The starting design is a nanobody that sits against the strands and neighbouring loops of RelE, an addiction module toxin from the Bacteroidota/Chlorobiota group. All structures and binding outcomes here are predictions, with no experimental measurements behind them.

Target sequence: MKVHLIRKETIQAYTLKNARSKSSFRLWLTAIRFADWQAPEDIQDTFGAADLLGNGSNRVVFDIGGNNYRMICKYAFGEKQVHLFVCWIGTHAAYDKLCKHNEQYTVNLY

Starting nanobody: QVQLVESGGGLVQVGGSLRLSCVVSGSTLDDYLLGWYRQAPGKRREMVADIFYGSNPDYAGSVKGRFTISRDNAKKTSYLQMNNVKPEDTGVYYCRLLNDDEYWGQGTQVTVSS

Backbone model:
Amino acid sequence: MKVHLIRKETIQAYTLKNARSKSSFRLWLTAIRFADWQAPEDIQDTFGAADLLGNGSNRVVFDIGGNNYRMICKYAFGEKQVHLFVCWIGTHAAYDKLCKHNEQYTVNLY
Amino acid sequence: QVQLVESGGGLVQVGGSLRLSCVVSGSTLDDYLLGWYRQAPGKRREMVADIFYGSNPDYAGSVKGRFTISRDNAKKTSYLQMNNVKPEDTGVYYCRLLNDDEYWGQGTQVTVSS
């Protein structure tokens, strides 16, 4: 199934404020366009370092630009497409801080 | 034209319950992330709960176990059941539909009194 990203504009706004992230997110957006997923584990076929958070959260964490950035998304597998909702974007350090408080499972800035 | 209208807000005592409704016109609920957000005076709008068809509901940590989001697609209605309310739950509550487009209701005031 094709991936329907909600919303690309959220990523674009982040890259405007964080210009060094722009090329890394462009690569991620390119990979998403060609993704074909039938189940959550298929996400790791496209993004080998992606972390499926589990705990009933329907959440995945993407490494953007190696150790520079993290993006948390929620996924929903529909009949025709996978819906992918951007929940949080930040630096690796900011992500580590979220994890100390177990906020990676619930944070939603968007 | 898509419209979202919240109702059910009002005054509620600490420890009490309140049920908010959001009626959608001009669209179906299909393929939308349905959400409830709140904004207390002087604070940023924050997510309270959301739900997408085929997935578990998601809740802010501060309301988990006390609030329940639900949807009735046939009635084009989203519900937020608020139980065991606390003073920090006071604010204007907004419903949201999200897909490629984003739609918000006008908000309904919830005031928790001791």
């Amino acid at each position: 199934m094709k991936v329907h990203l909600i919303r690309k504009e959220t990523i674009q706004a982040y890259t405007l404020k964080n210009a060094r992230s722009k090329s890394s997110f462009r690569l991620w957006l390119t990979a998403i366009r060609f993704a074909d997923w039938q189940a959550p584990e298929d996400i790791q076929d496209t993004f080998g370092a992606a972390d499926l958070l589990g705990n009933g959260s329907n959440r995945v964490v993407f490494d953007i630009g190696g150790n520079n950035y993290r993006m948390i998304c929620k996924y929903a597998f529909g009949e025709k497409q996978v819906h992918l909702f951007v929940c949080w974007i930040g630096t690796h350090a900011a992500y580590d801080k979220l994890c100390k408080h177990n906020e990676q499972y619930t944070v939603n800035l968007y | 034209q898509v419209q979202l209208v919240e109702s059910g807000g009002g005054l509620v005592q600490v420890g009490g319950s309140l049920r908010l409704s959001c009626v959608v016109s001009g669209s179906t609920l299909d393929d939308y992330l349905l959400g409830w957000y709140r904004q207390a005076p002087g604070k940023r709008r924050e997510m309270v709960a959301d739900i997408f068809y085929g997935s578990n509901p998601d809740y802010a940590g501060s309301v988990k176990g006390r609030f329940t989001i639900s949807r009735d697609n046939a009635k084009k209605t989203s519900y937020l059941q608020m139980n065991n309310v606390k003073p920090e739950d006071t604010g204007v509550y907004y419903c949201r539909l999200l897909n490629d487009d984003e739609y918000w209701g006008q908000g309904t005031q919830v005031t928790v009194s001791s």

Positions run sequentially along each chain rather than by an antibody numbering scheme. The binder's L33 (CDR1) rests on target F85, and its F52 (CDR2) on target A76, H83 and F85. Also in CDR2, D50 and D58 form salt bridges with target K74; D50 additionally hydrogen-bonds to target N108, and D58 pairs with target R59. In CDR3, L98 lies against target I6 and R7, while D100 hydrogen-bonds to target H4 and R7. Framework residues Y37 and M47 meet the target's C-terminal loop. Each mutant is made from, and compared with, the best design so far, called the baseline.

If the binder carried D to E at position 50, F to L at 52 and S to I at 55, all in CDR2, would its predicted binding get stronger? No, it would weaken greatly, and no reliable pose emerges. The acid paired with target K74 grows longer, the ring on target A76, H83 and F85 disappears, and a marginal serine gains bulk. Any of these could spoil the fit.

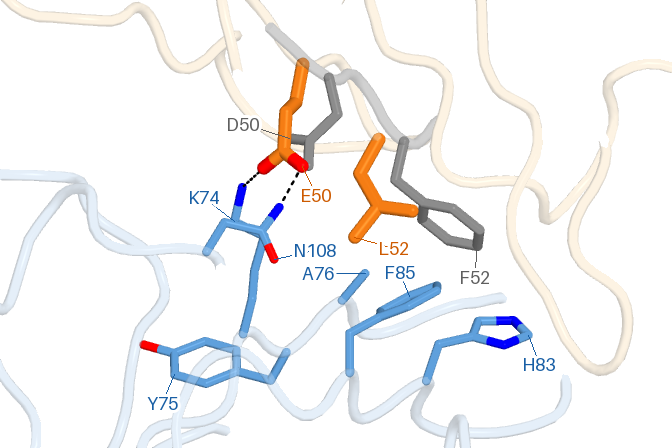
F to L at 52 and D to E at 50 near target K74, A76, H83 and F85, with old side chains gray, new ones orange and target residues blue. Here and below, any dashes link polar atoms that lie close in one sampled model; the text counts only contacts that most of the models share.

What's the likely effect of D to N at position 31, D to L at 50 and Y to P at 59? Likely a large loss in binding, with the placement left uncertain. Binder D31 and Y59 only graze the target. Leucine cannot keep the salt bridge to target K74, and proline may distort CDR2, but their effects cannot be separated.

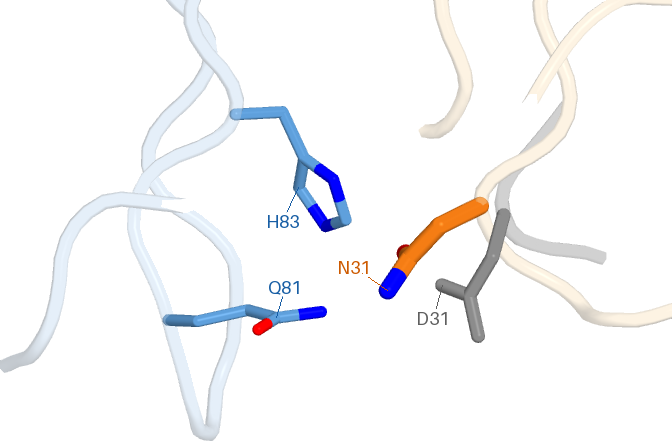
D to N at 31, overlaid on the baseline pose beside target Q81 and H83.

Can D to F at position 100 be regarded as beneficial for engaging the target? No, it is predicted to be detrimental, and the model finds no convincing pose. A phenyl ring cannot reproduce the aspartate's hydrogen bond to target H4, suggesting that this CDR3 site prefers a polar side chain.

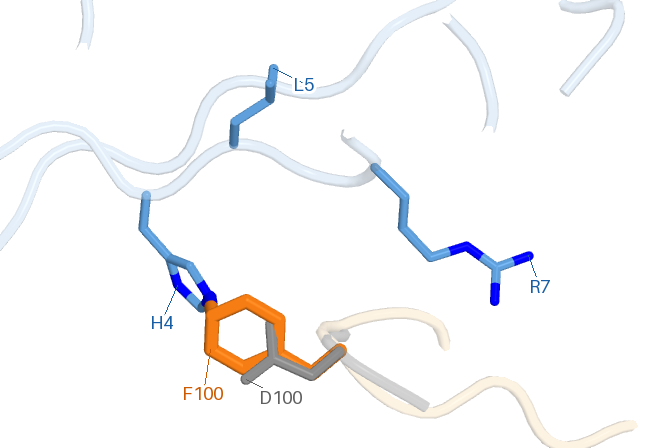
D to F at 100 near target H4, L5 and R7.

Does S to W at position 55 favour or disfavour binding? It disfavours binding in the prediction. The serine just brushes target N58, Y75 and A76. Tryptophan presses against these plus K74 and F85, and hydrogen-bonds to the Y75 backbone. The added contacts do not explain the loss, but they show that touching more of the target need not help.

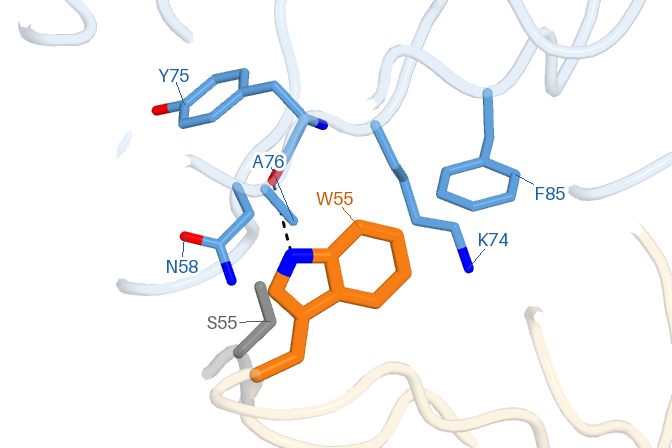
S to W at 55 among target N58, K74, Y75, A76 and F85.

If the binder carried D to E at position 31, D to Y at 58 and L to R at 98, would its predicted binding get stronger? Yes, much stronger, and this mutant becomes the baseline. The longer E31 hydrogen-bonds to target H83. Y58 gives up the salt bridges to target R59 and K74 and instead lies on target G56, S57 and Y105, a surface suited to a flat ring. R98 trades packing on target I6 and R7 for F85.

The pose shifts too. Binder Y37 moves its hydrogen bond from target Y110 to N108, M47 moves onto target T106, F52 gains target G78, and D50 loses target N108. The gain belongs to the replacements jointly, and comes despite like charges meeting: E31 near target E79, and R98 near target R7.

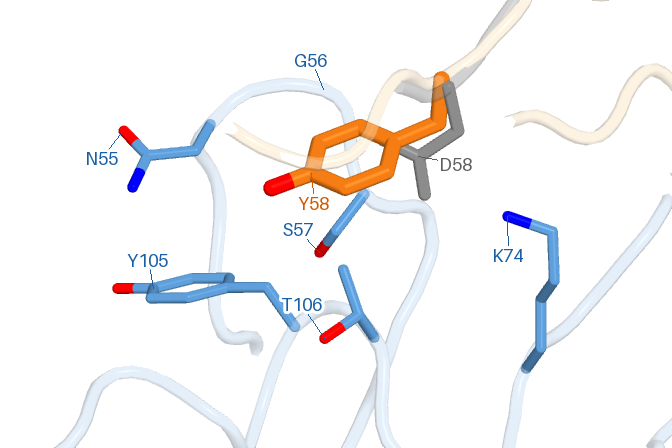
D to Y at 58 near target G56, S57, K74 and Y105, with the old binder overlaid on the new pose.

What's the likely effect of L to A at position 33, Y to K at 58 and D to L at 100? Likely a steep loss in binding, with no dependable pose. Alanine offers less surface to target K74 and F85, lysine removes the ring on target Y105, and leucine cannot hydrogen-bond to target H4. All three may contribute.

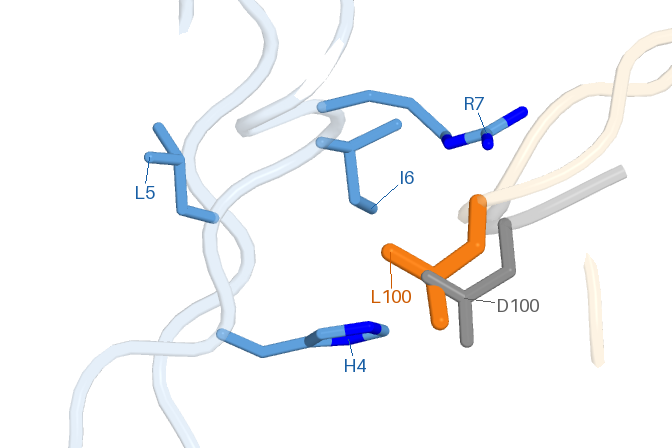
D to L at 100, overlaid on the baseline pose near target H4, I6 and R7.

Can N to G at position 99, in CDR3, be regarded as beneficial? No, on this baseline it is predicted to be detrimental. Asparagine skims target H4, I6, H83 and F85, while glycine skims I6, R7 and F85. Binder F52 exchanges target G78 for F85, R98 gains a hydrogen bond to the target's V86 backbone, and E31 no longer crowds target E79. These mixed changes give no clear cause.

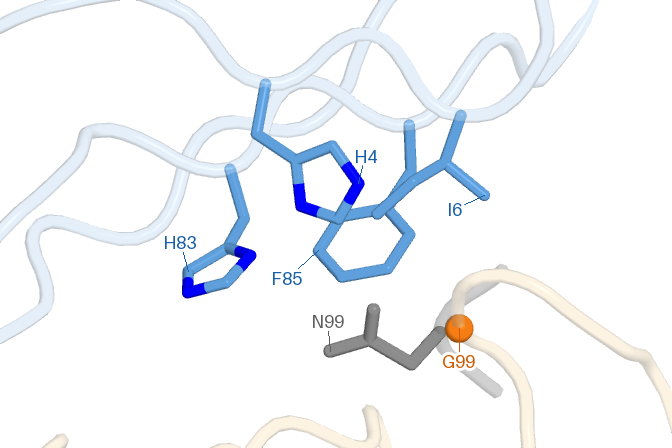
N to G at 99 near target H4, I6, H83 and F85.

Do Y to L at position 58, N to I at 99 and D to N at 100 favour or disfavour binding? They strongly disfavour it in the model, which cannot settle on a pose. The ring on the target's G56–S57 loop goes, a branched side chain enters CDR3, and the partner of target H4 loses its charge. No single cause can be picked out.

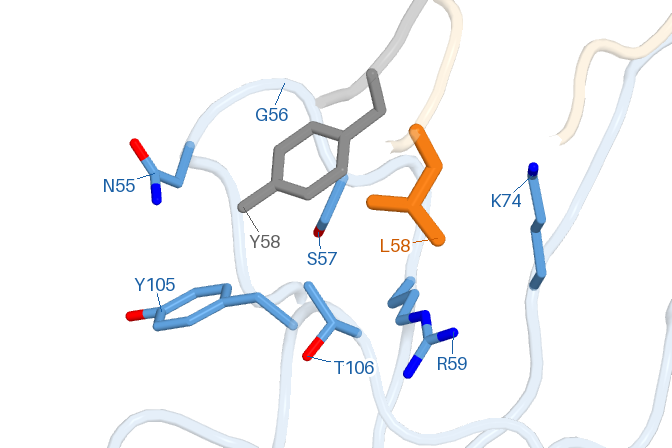
Y to L at 58 near target G56, S57, K74 and Y105.

If the binder carried L to E at position 33, D to E at 50 and F to N at 52, would its predicted binding get stronger? No, it would be far weaker, with no trustworthy placement. Two hydrophobic residues covering target K74, A76, H83 and F85 turn polar. An extra acid might seem to suit target K74, but it probably makes a poor partner for F85.

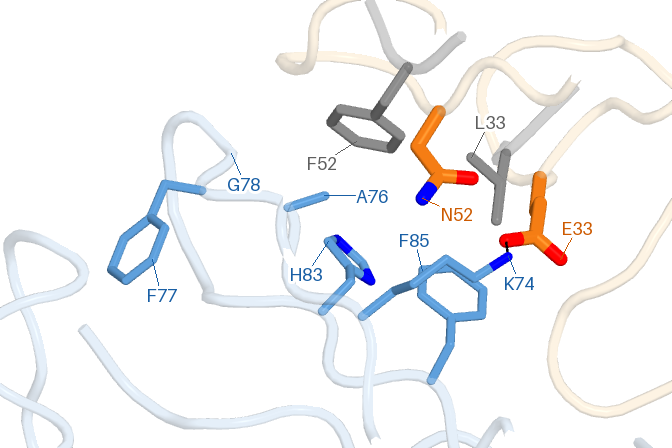
F to N at 52 and L to E at 33 near target K74, A76, H83 and F85.

What's the likely effect of E to F at position 31, Y to L at 58 and N to L at 99? Likely a major loss in binding, and the pose is unresolved. Phenylalanine removes the like charge beside target E79, but also the hydrogen bond to target H83. The ring at binder position 58 is lost as well, so blame cannot be assigned.

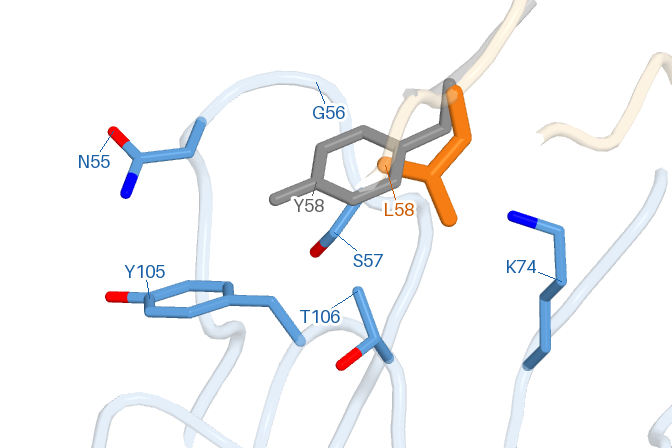
Y to L at 58, overlaid on the baseline pose near target G56, S57 and Y105.

Can Y to L at position 58, on its own, be regarded as beneficial? No, it is predicted to be highly detrimental, leaving no credible pose. Hydrophobicity alone is apparently insufficient: target G56, S57 and Y105 seem to need tyrosine's reach and flat face. This replacement could account for the losses in both earlier mutants containing it.

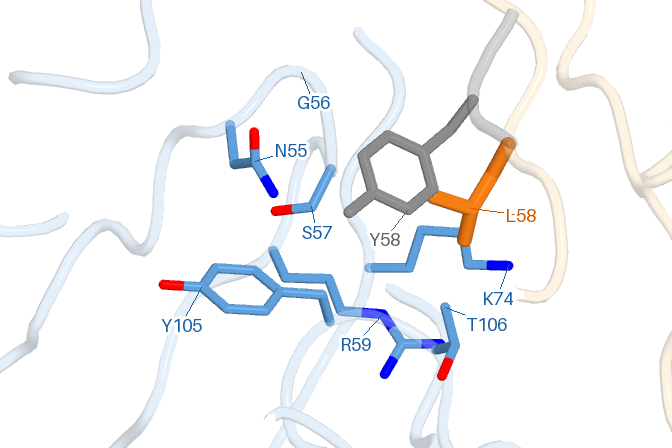
Y to L at 58 facing target G56, S57, R59 and Y105.

Does N to T at position 99 favour or disfavour binding? It is predicted to disfavour it. Of asparagine's light contacts with target H4, I6, H83 and F85, threonine keeps only I6, while binder R98 gains the hydrogen bond to the target's V86 backbone. Such faint contacts are a weak explanation, and a change in CDR3 shape may be involved.

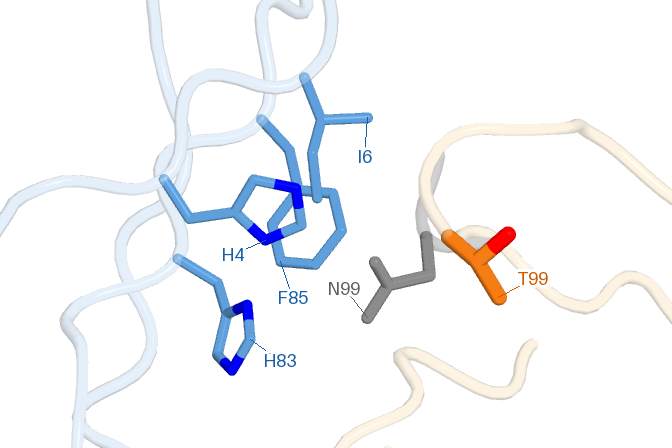
N to T at 99 near target H4, I6, H83 and F85.

If the binder carried L to Y at position 33, F to L at 52 and R to S at 96, would its predicted binding get stronger? No, it would drop sharply, without a well-defined pose. Tyrosine may crowd target K74 and F85, and leucine removes the ring on target A76 and H83. Serine is probably too short to keep the hydrogen bond from CDR3's R96 to the target's Y110 backbone.

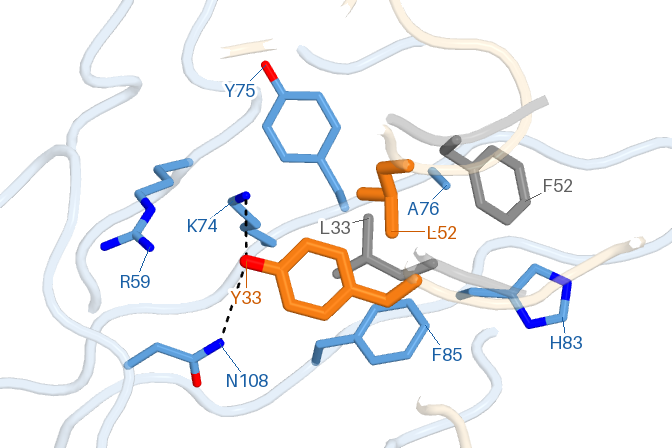
F to L at 52 and L to Y at 33 near target K74, A76, H83 and F85.

What's the likely effect of R to Y at position 98, N to F at 99 and E to N at 102? Likely a heavy loss in binding, and the binder cannot be placed with confidence. The like charge beside target R7 goes, but two adjacent rings in CDR3 may be too bulky near target I6 and F85. Binder E102 only grazes target Y110, and its share is unknown.

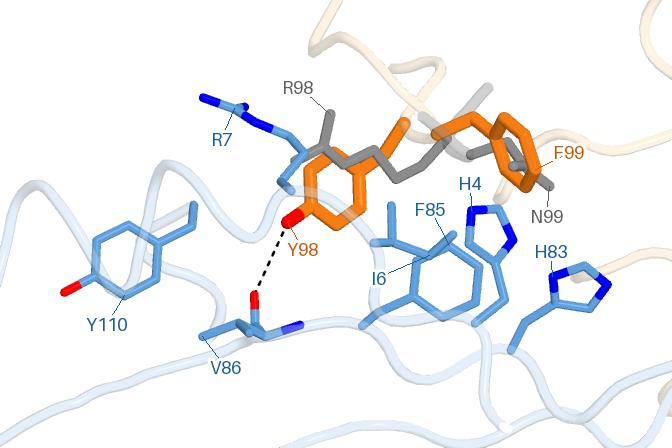
R to Y at 98 and N to F at 99 near target I6, R7, H83 and F85.

Can D to T at position 50 be regarded as beneficial? No, it is predicted to be severely detrimental, with no reliable pose. Threonine is similar in size but neutral, so this lone replacement points to the salt bridge with target K74 as an anchor. Mutants with glutamate here also fared badly, though always alongside other replacements.

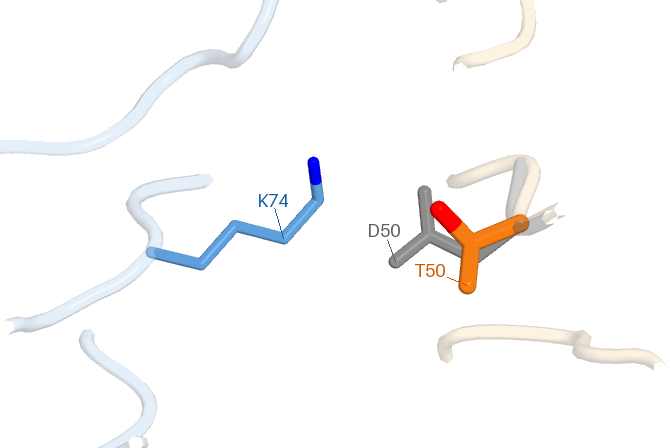
D to T at 50, overlaid on the baseline pose beside target K74.

Does E back to D at position 31 favour or disfavour binding? It disfavours binding in the model. Aspartate rests on target H83 without hydrogen-bonding to it, and binder F52 loses target G78. New hydrogen bonds from binder R98 to the target's I6 and V86 backbone do not compensate. Glutamate's extra reach appears useful.

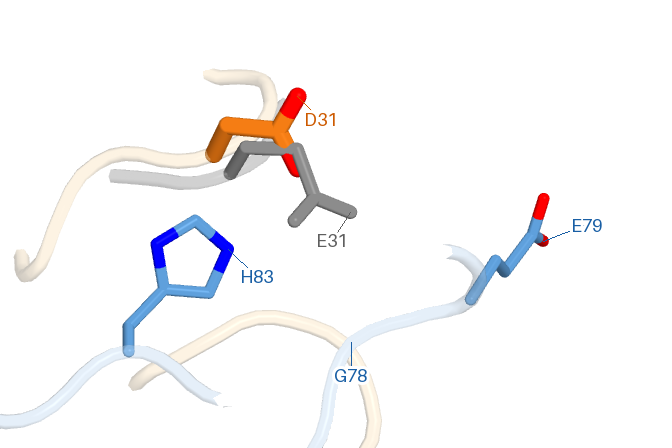
E to D at 31 near target G78, E79 and H83.

If the binder carried L to F at position 33, D to Y at 50 and R to S at 96, would its predicted binding get stronger? No, it would weaken greatly, and the pose becomes uncertain. Two rings arrive beside target K74 as its acidic partner disappears, and the arginine that reaches target Y110 goes too. Both crowding and lost polar contacts are plausible causes.

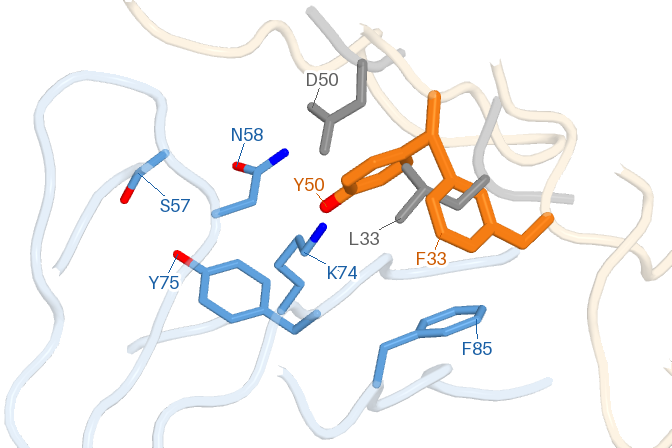
L to F at 33 and D to Y at 50 near target S57, K74, Y75 and F85.

What's the likely effect of E to D at position 102? Likely a gain in binding, and this mutant becomes the baseline. The shorter CDR3 acid loses its faint touch on target Y110 and makes no lasting contact, so the benefit seems indirect. Binder E31 now rests on target G78, and Y37 on target N108. R98 hydrogen-bonds to the target's V86 backbone, but that also happens in mutants predicted to bind more weakly.

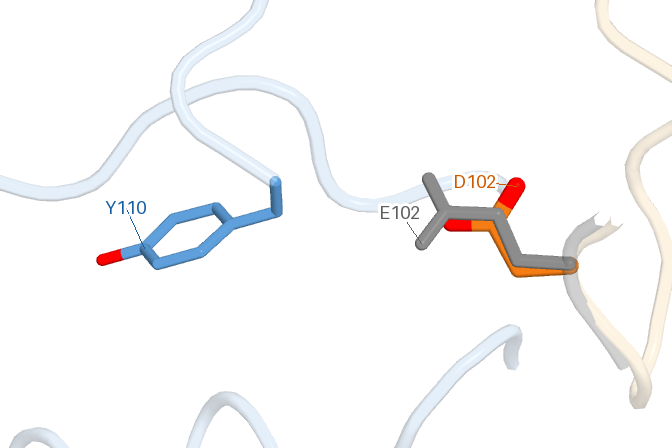
E to D at 102 near target Y110.

Can T to I at position 28, D to S at 30 and N to G at 99 be regarded as beneficial? Yes, they are predicted to be beneficial together, and are kept. The two CDR1 positions make no lasting target contact before or after, and G99 only brushes target I6 and F85. Binder E31 gains packing on target H83 and no longer sits close to the charge of target E79. Since G99 alone hurt the earlier baseline, the gain may come from the CDR1 replacements or from the combination on this background.

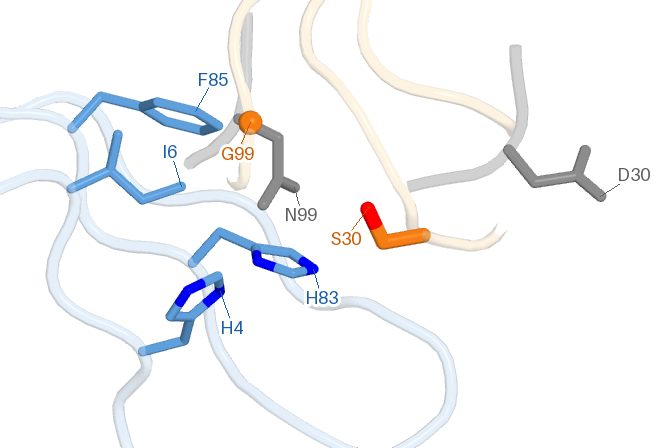
N to G at 99 and D to S at 30, with target H4, I6, H83 and F85.

This last mutant is the best overall, with a confidently modelled interface and predicted binding far stronger than the starting design's. It carries I28, S30, E31, Y58, R98, G99 and D102.

Final nanobody: QVQLVESGGGLVQVGGSLRLSCVVSGSILSEYLLGWYRQAPGKRREMVADIFYGSNPYYAGSVKGRFTISRDNAKKTSYLQMNNVKPEDTGVYYCRLRGDDDYWGQGTQVTVSS

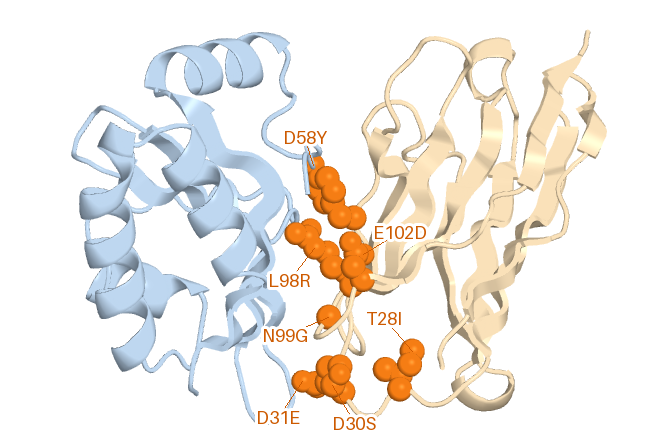
The whole final complex, with the target pale blue, the binder pale orange and side chains that differ from the start as orange spheres.

Against this target, the predictions favour a binder with aspartate at 50 for target K74, tyrosine at 58 for target G56, S57 and Y105, glutamate at 31 for target H83, and aspartate at 100 for target H4. Single replacements support each of these choices.

The evidence for the binder's other contacts is less direct. Hydrophobic L33 and aromatic F52 cover the target's strands around K74, A76, H83 and F85. The long arginines at 96 and 98 reach the target's backbone at Y110 and V86, with R98 also meeting target F85 and N108. Framework Y37 and M47 hold target N108 and T106.

The predictions argue against removing the charge at binder position 50, exchanging the ring at 58 for leucine, shortening 31, or putting bulky aromatics at 55 or 100. Position 99 appears to depend on context. Once the anchors are in place, the predictions favour leaving them intact and making modest changes at the edge of the interface.